Q: Which surface of the target, a DUF1292 domain-containing protein from Atopobiaceae, does this nanobody cover?
Target: MADGLDGIEDEETTIITLNYDDGTSEECEVIGVFGHDGSDYIALGPVEDEDDVYLYRYHEGDDETFSIAEIEDDLFDSVAEAYTQIMEEATA
Starting nanobody: QVQLQQSGGGLVQAGGSLRLSCAASGRNFNIISMGWFRQAPGKEREFVGGIRWFTGETTYADSVRGRFTISRDDAKATVYLQMNSLKPEDTAVYYCATKGFLYDPDKLKLVEIWGQGTQVTVSS

The predicted pose of the binder on its target:
């Protein structure tokens, strides 16, 4: 029984469902949570498109909950650059 | 179910060193952060240091900065606390804790899990 040695087989990791305003939805794998400029963000990888990464603001709740929100347009590039630096430092 | 297993600890003379370990186990758990807290008799539990899992960024309380080092082994989901130059005031029960996402059959939950604690005693 795998105990967190994830990602090598066909086993799924932590999945979040994004629900969109038009009624459609999308399953995403959680890549990670990171901080940038005093705020927290979450990177999500859509299950059906492994080359895409979605970035959102991330907020912890007080009762086993959390929320995500769109990143303001004028901040998105700087957050994306921070994410890219993290991935480059992970020594791809 | 996610569990934390602590190891290490014990009795050491002032000036000595100890290394504590904390391993997370369980399915469907994505670590956001792991860290260490301690509680001396008659005192409140205090933060010692922690690591953000995705980035590797570490943070330390002022009282231990420069003496304690946190590291991790991603493949083993394990965090380590290397304690050097120990002082009698470091005597406490040390707890590891993790915050992460747990996939419950119906939804993803943000949970905080604590280890059982291990005693560190620094004699003068």
């Amino acid at each position: 029984m795998a105990d967190g040695l994830d990602g090598i087989e066909d086993e799924e990791t932590t999945i979040i469902t994004l629900n969109y305003d038009d009624g459609t939805s999308e399953e995403c794998e959680v890549i990670g949570v990171f901080g940038h400029d005093g705020s927290d963000y979450i990177a999500l990888g859509p299950v059906e498109d492994e080359d895409d990464v979605y970035l959102y603001r991330y907020h912890e709740g007080d009762d086993e909950t959390f929320s995500i929100a769109e990143i303001e347009d004028d901040l998105f590039d700087s957050v994306a650059e921070a994410y890219t630096q993290i991935m480059e430092e992970a020594t791809a | 179910q996610v569990q934390l297993q602590q190891s290490g600890g014990g009795l050491v003379q002032a000036g000595g060193s100890l290394r504590l370990s904390c391993a997370a186990s369980g399915r469907n758990f994505n670590i956001i952060s792991m860290g260490w807290f301690r509680q001396a008799p008659g005192k409140e539990r205090e933060f010692v240091g922690g690591i953000r899992w995705f980035t590797g960024e570490t943070t330390y309380a002022d009282s231990v900065r420069g003496r304690f080092t946190i590291s991790r082994d991603d493949a083993k989901a394990t965090v380590y606390l290397q304690m050097n130059s120990l002082k009698p005031e470091d005597t406490a029960v040390y707890y590891c804790a993790t915050k992460g996402f747990l996939y419950d059959p119906d939804k993803l939950k943000l949970v905080e899990i604590w280890g059982q604690g291990t005693q560190v005693t620094v004699s003068s």

A: It covers a largely hydrophobic face formed by strands carrying Thr14, Val30 to Phe34, Ile42, Tyr58 and Phe66, together with helical Tyr83, Ile86 and Met87. The target's acidic Asp40, Glu60 and Glu64 also take part. Numbering is sequential along each chain, not by an antibody scheme. Every structure here, and every verdict on binding, is computed rather than measured.

Q: In the binder, CDR2's Phe54 packs against target residues Ile31 to Phe34, Tyr83, Ile86 and Met87. In CDR3, Leu108 touches Thr14 and Phe66, while Leu110 touches Glu60 and Glu64 and shares a backbone hydrogen bond with Glu64. Does combining Phe54 to Leu, Leu108 to Asp and Leu110 to Asn weaken binding?

A: Yes, the predicted loss is large, and no reliable docking emerges. Shrinking one hydrophobic contact and making two others polar plausibly strips the interface, though the blame cannot be divided. The starting design remains the incumbent, the best so far.

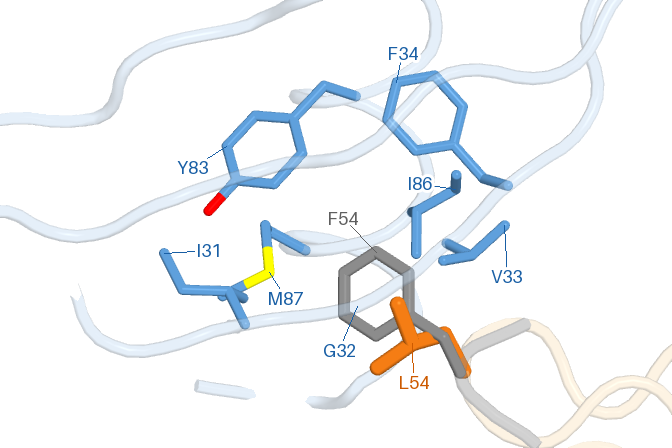
Phe54 to Leu, overlaid on the earlier pose near Val33, Phe34 and Ile86, with the old side chain gray, the new one orange and target residues blue. These views use one predicted model apiece and draw its polar contacts as dashes; a bond that most other predictions lack is treated as absent in the text.

Q: The binder's Asn30, in CDR1, touches Thr14 and hydrogen-bonds to the backbone of Val30. Lys107 has no stable contact, and Leu108 lies against Thr14 and Phe66. After Asn30 to Lys, Lys107 to Val and Leu108 to Ile, does the binder attach better?

A: Yes, it is predicted to, and all three mutations enter the incumbent. Lys30 adds packing on Val30 and a hydrogen bond to Ile31's backbone, Ile108 also reaches Ile16, and the binder's Phe29 picks up Ile8. Val107 stays off the target. Broader packing may explain the gain, but no single mutation can be credited.

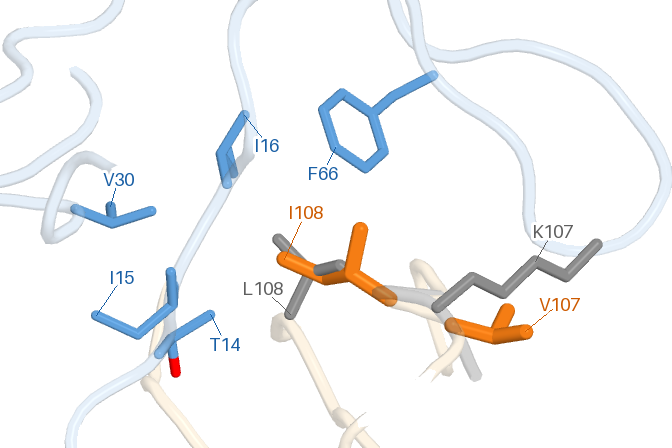
Leu108 to Ile and Lys107 to Val, with the target's Thr14, Ile16 and Phe66.

Q: Binder Phe29 now touches Ile8, and Thr55 touches Phe34 and Ile86. Leu110 rests on Glu60 and Phe66, still bonded to Glu64's backbone. Is a variant with Phe29 to Met, Thr55 to Asn and Leu110 to Phe worth synthesizing for tighter binding?

A: No, it is expected to bind far worse. The model cannot place it with confidence, and any of the three mutations could be responsible.

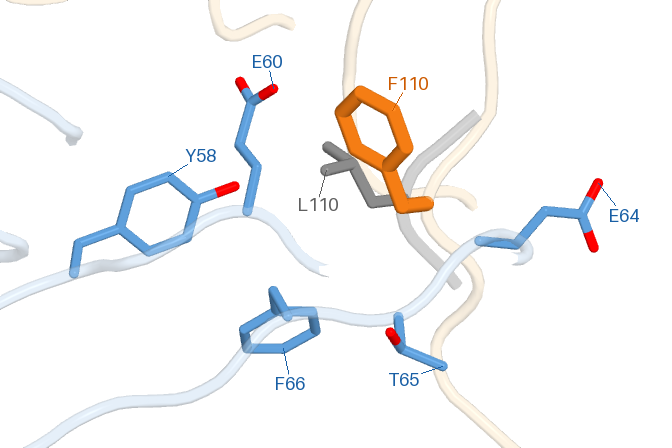
Leu110 to Phe, overlaid on the earlier pose near Glu60, Glu64 and Phe66.

Q: Taking that leucine beside Glu60 and Phe66 on its own, is Leu110 to Tyr a gain or a loss?

A: Seemingly a large loss, with no dependable pose. A bulky ring may not fit where the two backbones come close enough to bond.

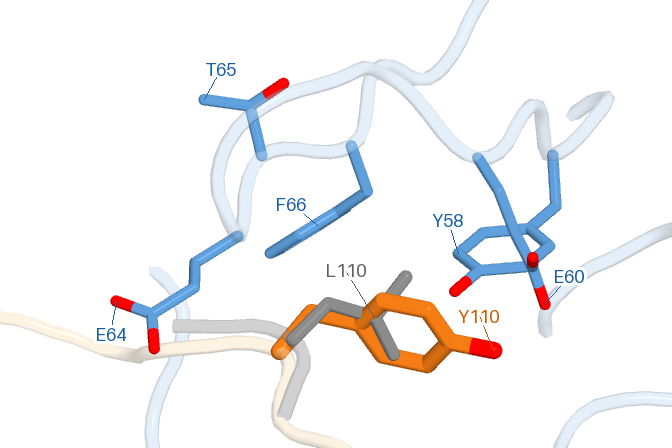
Leu110 to Tyr, overlaid on the earlier pose near Tyr58, Glu60 and Phe66.

Q: The binder's Phe101, in CDR3, nestles among Val30, Val33, Ile42, Tyr58 and Phe66. Is binding lower or higher after Phe101 to Tyr?

A: Much lower, by prediction, and the binder's placement becomes uncertain. Tyrosine adds only a hydroxyl, but burying one among hydrophobic side chains probably costs both space and hydration.

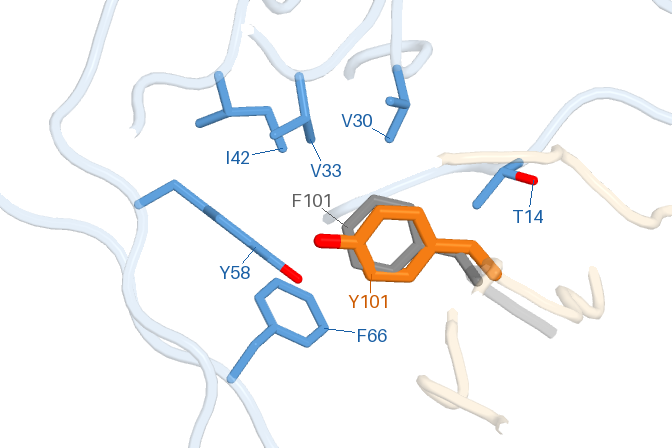
Phe101 to Tyr, overlaid on the earlier pose near Val30, Val33, Tyr58 and Phe66.

Q: True or false: Leu110 to Lys, replacing the side chain that touches Glu60 and Phe66, would favor binding.

A: False; it is predicted to disfavor binding strongly. Lys110 forms a salt bridge with Glu60 and keeps the backbone bond, but leaves Phe66. The binder shifts, losing Phe29's contact with Ile8, Lys30's bond to Val30 and Lys99's packing on Glu60. The new charge pair apparently cannot replace leucine's fit.

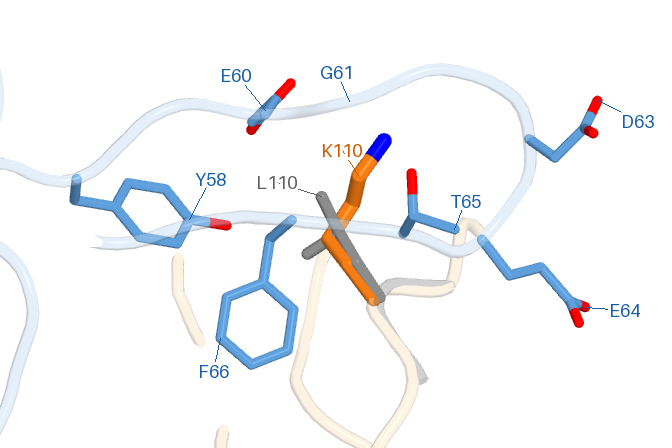
Leu110 to Lys, with the target's Glu60, Glu64 and Phe66.

Q: Binder Arg52, in CDR2, forms a salt bridge with Asp40. Does Arg52 to Ile weaken binding?

A: Yes, sharply in the model. Ile52 only grazes Val33, the binder moves, and Phe29 leaves Ile8. A short, uncharged side chain cannot pair with Asp40, which likely helps hold the pose.

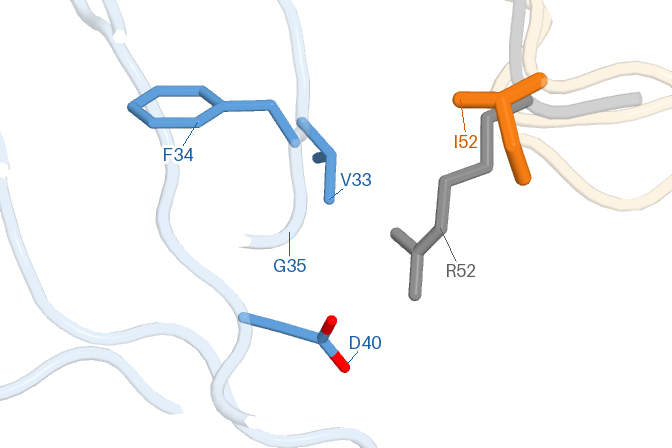
Arg52 to Ile, with the target's Val33 and Asp40.

Q: Return to Phe101, surrounded by Val30, Val33, Ile42, Tyr58 and Phe66. Does the binder attach better after Phe101 to Leu?

A: No, it is predicted to attach less well. Leu101 retains only Val30 and Phe66. Elsewhere the binder's Tyr103 gains Ile15 and Phe29 loses Ile8. Leucine is suitably hydrophobic but seems too small to fill the site.

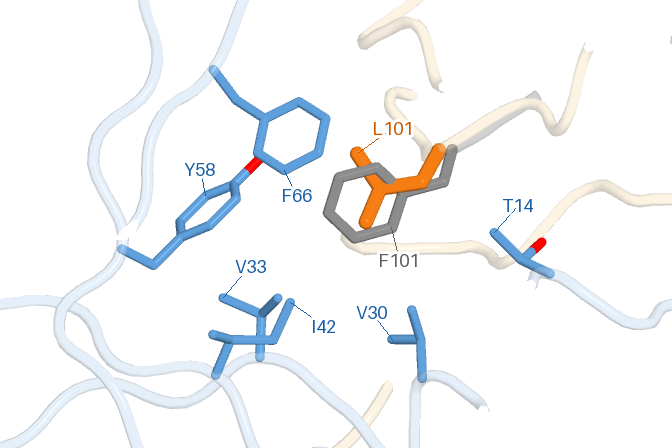
Phe101 to Leu, with the target's Val30, Val33, Ile42, Tyr58 and Phe66.

Q: Binder Phe54 sits between the Ile31 to Phe34 strand and the helix bearing Tyr83, Ile86 and Met87. Is Phe54 to Tyr worth synthesizing?

A: No, its predicted binding is far worse, with no trustworthy complex. This hydrophobic cleft probably has no room or partner for a hydroxyl.

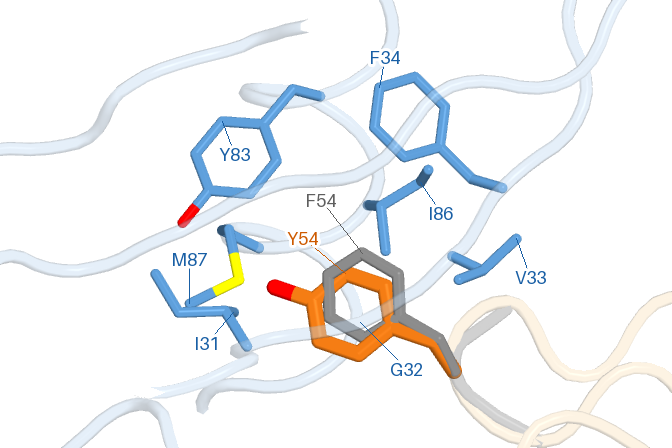
Phe54 to Tyr, overlaid on the earlier pose near Phe34, Tyr83, Ile86 and Met87.

Q: At that same contact with strand and helix, is Phe54 to Ser a gain or a loss?

A: Seemingly a heavy loss, again without a credible pose. Serine would leave most of the cleft empty. With tyrosine also faring badly, the site appears to need both phenylalanine's size and its nonpolar character.

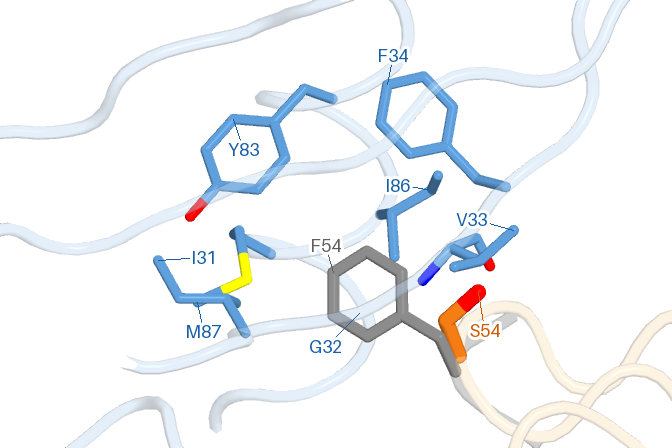
Phe54 to Ser, overlaid on the earlier pose near Ile31, Val33, Tyr83 and Ile86.

Q: In the incumbent, CDR3's Tyr103 lies against Thr13 and Thr14. Is binding lower or higher after Tyr103 to Leu?

A: Neither; the prediction is essentially the same. Leu103 makes no lasting contact, and Lys30 loses its bond to Val30's backbone, so these interactions seem to contribute little. The incumbent keeps tyrosine.

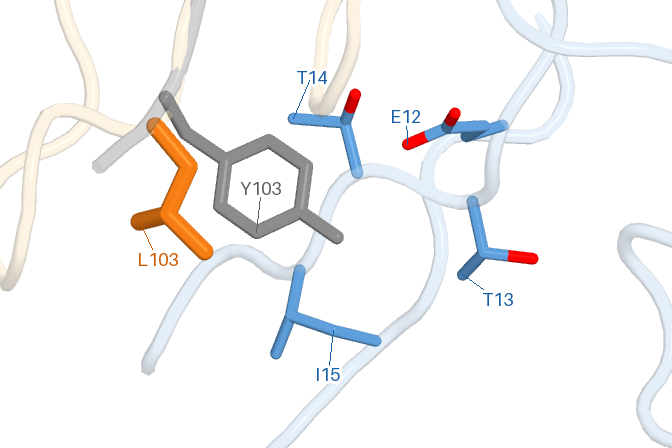
Tyr103 to Leu, with the target's Thr13 and Thr14.

Q: The binder's Pro105, also in CDR3, has no steady contact with the target. True or false: Pro105 to Asn would favor binding.

A: True, according to the model, and Asn105 joins the incumbent. It makes no steady contact either, but Tyr103 gains Ile15. Removing proline's backbone constraint may let the loop settle better, though the contacts do not establish that.

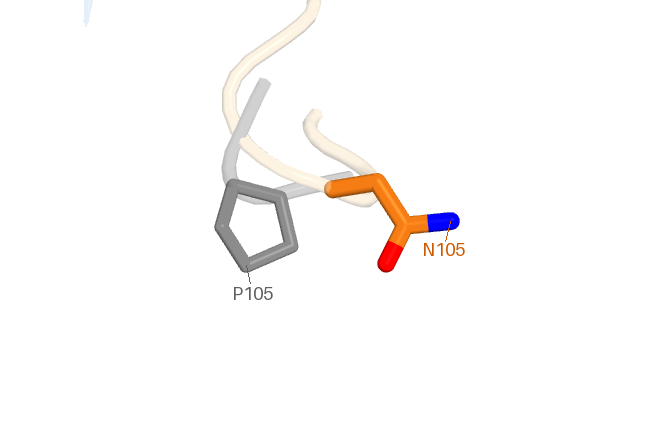
Pro105 to Asn, with no target residue close enough to be drawn.

Q: Binder Thr55 touches Phe34 and Ile86. Does Thr55 to Ala weaken binding?

A: No, it strengthens predicted binding and is carried forward. Ala55 touches only Ile86, while Lys30 gains packing on Thr14. A small nonpolar group may let CDR2 sit more comfortably against the helix.

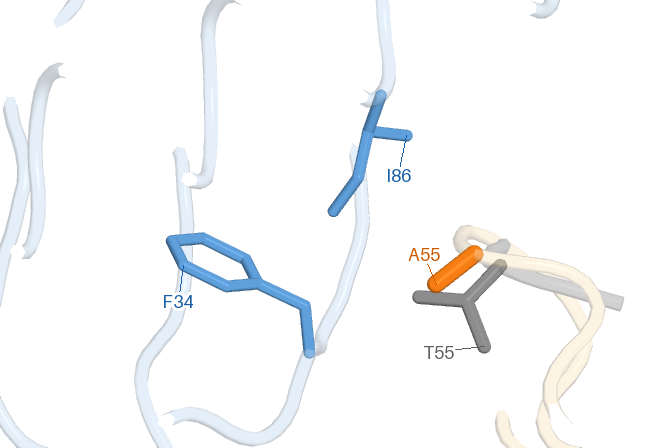
Thr55 to Ala, with the target's Phe34 and Ile86.

Q: With that alanine resting on Ile86, does the binder attach better after Ala55 to Asn?

A: No, much less well in the prediction. Asn55 still touches Ile86, but the pose changes, Phe54 loses Val33 and Tyr103 loses Thr14. The larger, polar amide probably disturbs the seating of the neighboring phenylalanine.

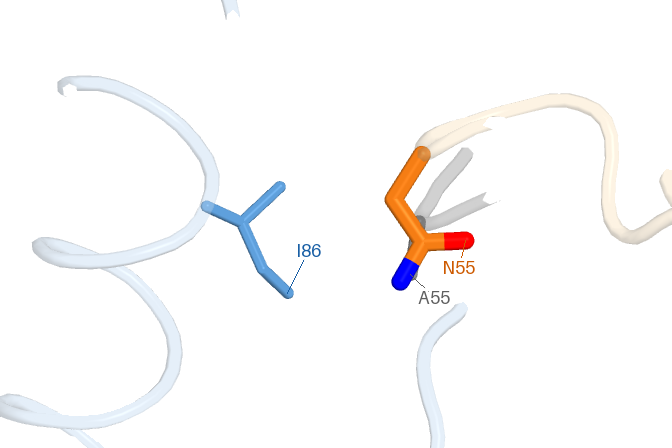
Ala55 to Asn, with the target's Ile86.

Q: The binder's Lys109, in CDR3, lies against Glu64. Is Lys109 to Arg worth synthesizing?

A: Probably not; computed binding looks unchanged, so lysine stays. Arg109 keeps the contact and adds a salt bridge with Glu64. Competition from water at this target loop may leave that pairing little net value.

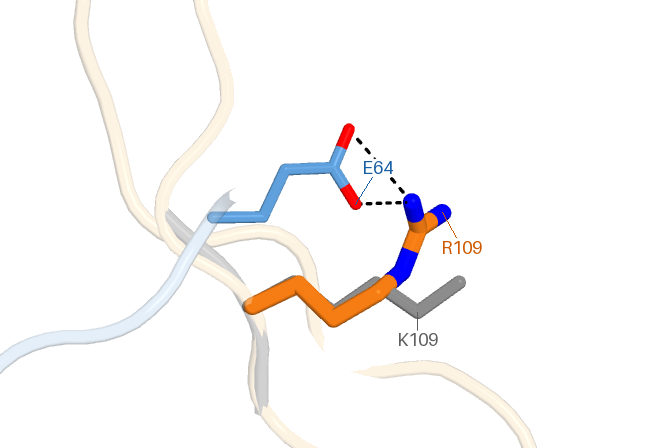
Lys109 to Arg, with the target's Glu64.

Q: Binder Gly26, in CDR1, only brushes Glu12. Is Gly26 to Ala a gain or a loss?

A: Seemingly neither, and glycine is retained. Ala26 just skims Glu11 instead, suggesting a position too peripheral for a methyl group to matter.

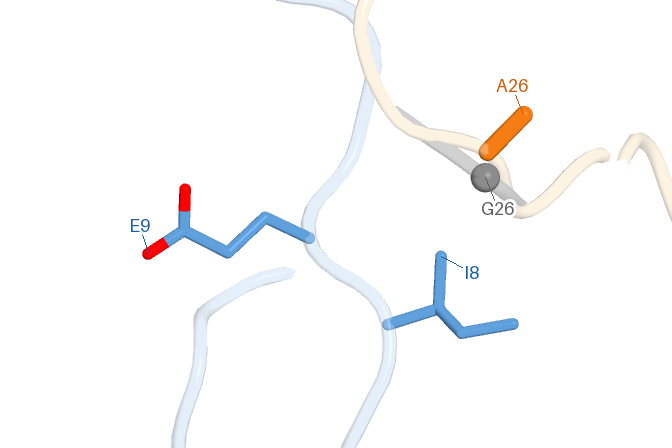
Gly26 to Ala, with the target's Ile8 and Glu9.

Q: Arg52 still pairs with the target's Asp40. Is binding lower or higher after Arg52 to Asp?

A: Lower, as modelled. Asp52 holds no stable contact, and Lys30 comes off Thr14. Losing the salt bridge is the likely cause, as with isoleucine. The contacts do not explain why an acid near Asp40 costs less than isoleucine did, and the incumbents differ.

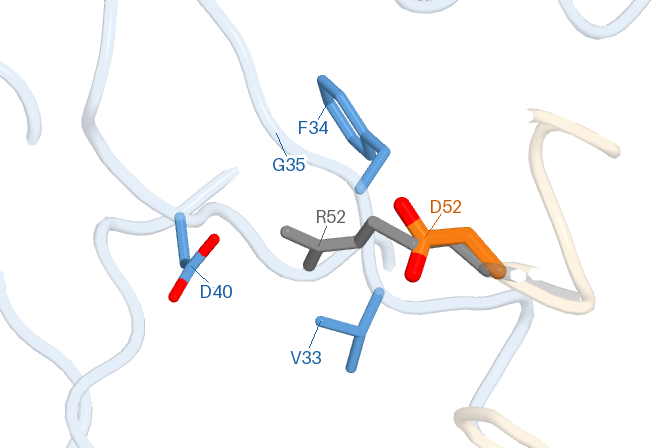
Arg52 to Asp, with the target's Val33 and Asp40.

Q: Phe101 still contacts Val30, Val33, Ile42, Tyr58 and Phe66. True or false: with Asn105 and Ala55 now present, Phe101 to Tyr would favor binding.

A: False; the predicted penalty is again large. This time there is a pose: Tyr101 hydrogen-bonds to Tyr58 and gains Thr14 but loses Ile42, while the binder's Arg27 picks up Glu9. Even with a partner, the hydroxyl apparently spoils the ring's hydrophobic fit.

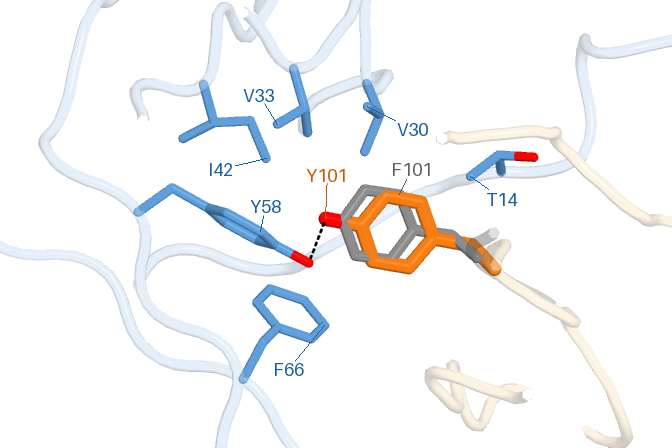
Phe101 to Tyr, with the target's Thr14, Ile42 and Tyr58.

Q: Which design comes out best overall?

A: The one carrying Asn30 to Lys, Thr55 to Ala, Pro105 to Asn, Lys107 to Val and Leu108 to Ile. It is predicted to bind far better than the start, with a confidently modelled interface.
Final nanobody: QVQLQQSGGGLVQAGGSLRLSCAASGRNFKIISMGWFRQAPGKEREFVGGIRWFAGETTYADSVRGRFTISRDDAKATVYLQMNSLKPEDTAVYYCATKGFLYDNDVIKLVEIWGQGTQVTVSS

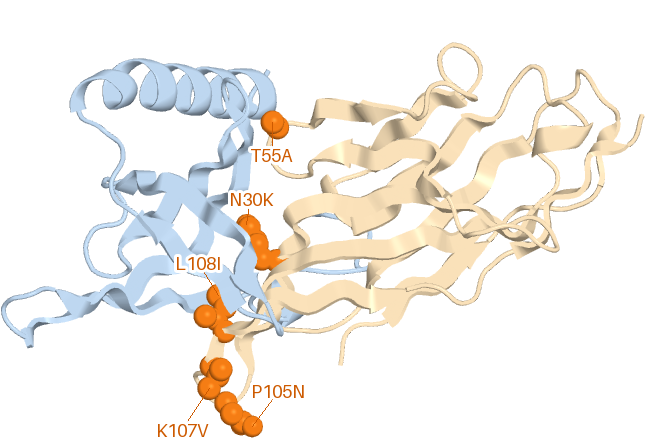
The whole final complex, with the target pale blue, the binder pale orange and side chains that differ from the start as orange spheres.

Q: What does this target want from a binder?

A: The predictions favor two phenylalanine anchors, binder Phe54 between strand and helix and Phe101 among the strands. They also favor Arg52 opposite Asp40, a compact hydrophobic Leu110 beside Phe66, and a small alanine at 55 against Ile86. Lys30, Val107 and Ile108 help as a set, and asparagine is preferred to proline at 105. Lys99 pairs with Glu60 but is never varied, while binder positions 26, 103 and 109 tolerate the one mutation tried at each.

The predictions argue against shrinking either anchor or adding a hydroxyl to it, removing the positive charge at 52, placing asparagine at 55, or putting tyrosine or lysine at 110. Although the target is acidic, they favor preserving hydrophobic fit over trading it for an extra salt bridge or hydrogen bond.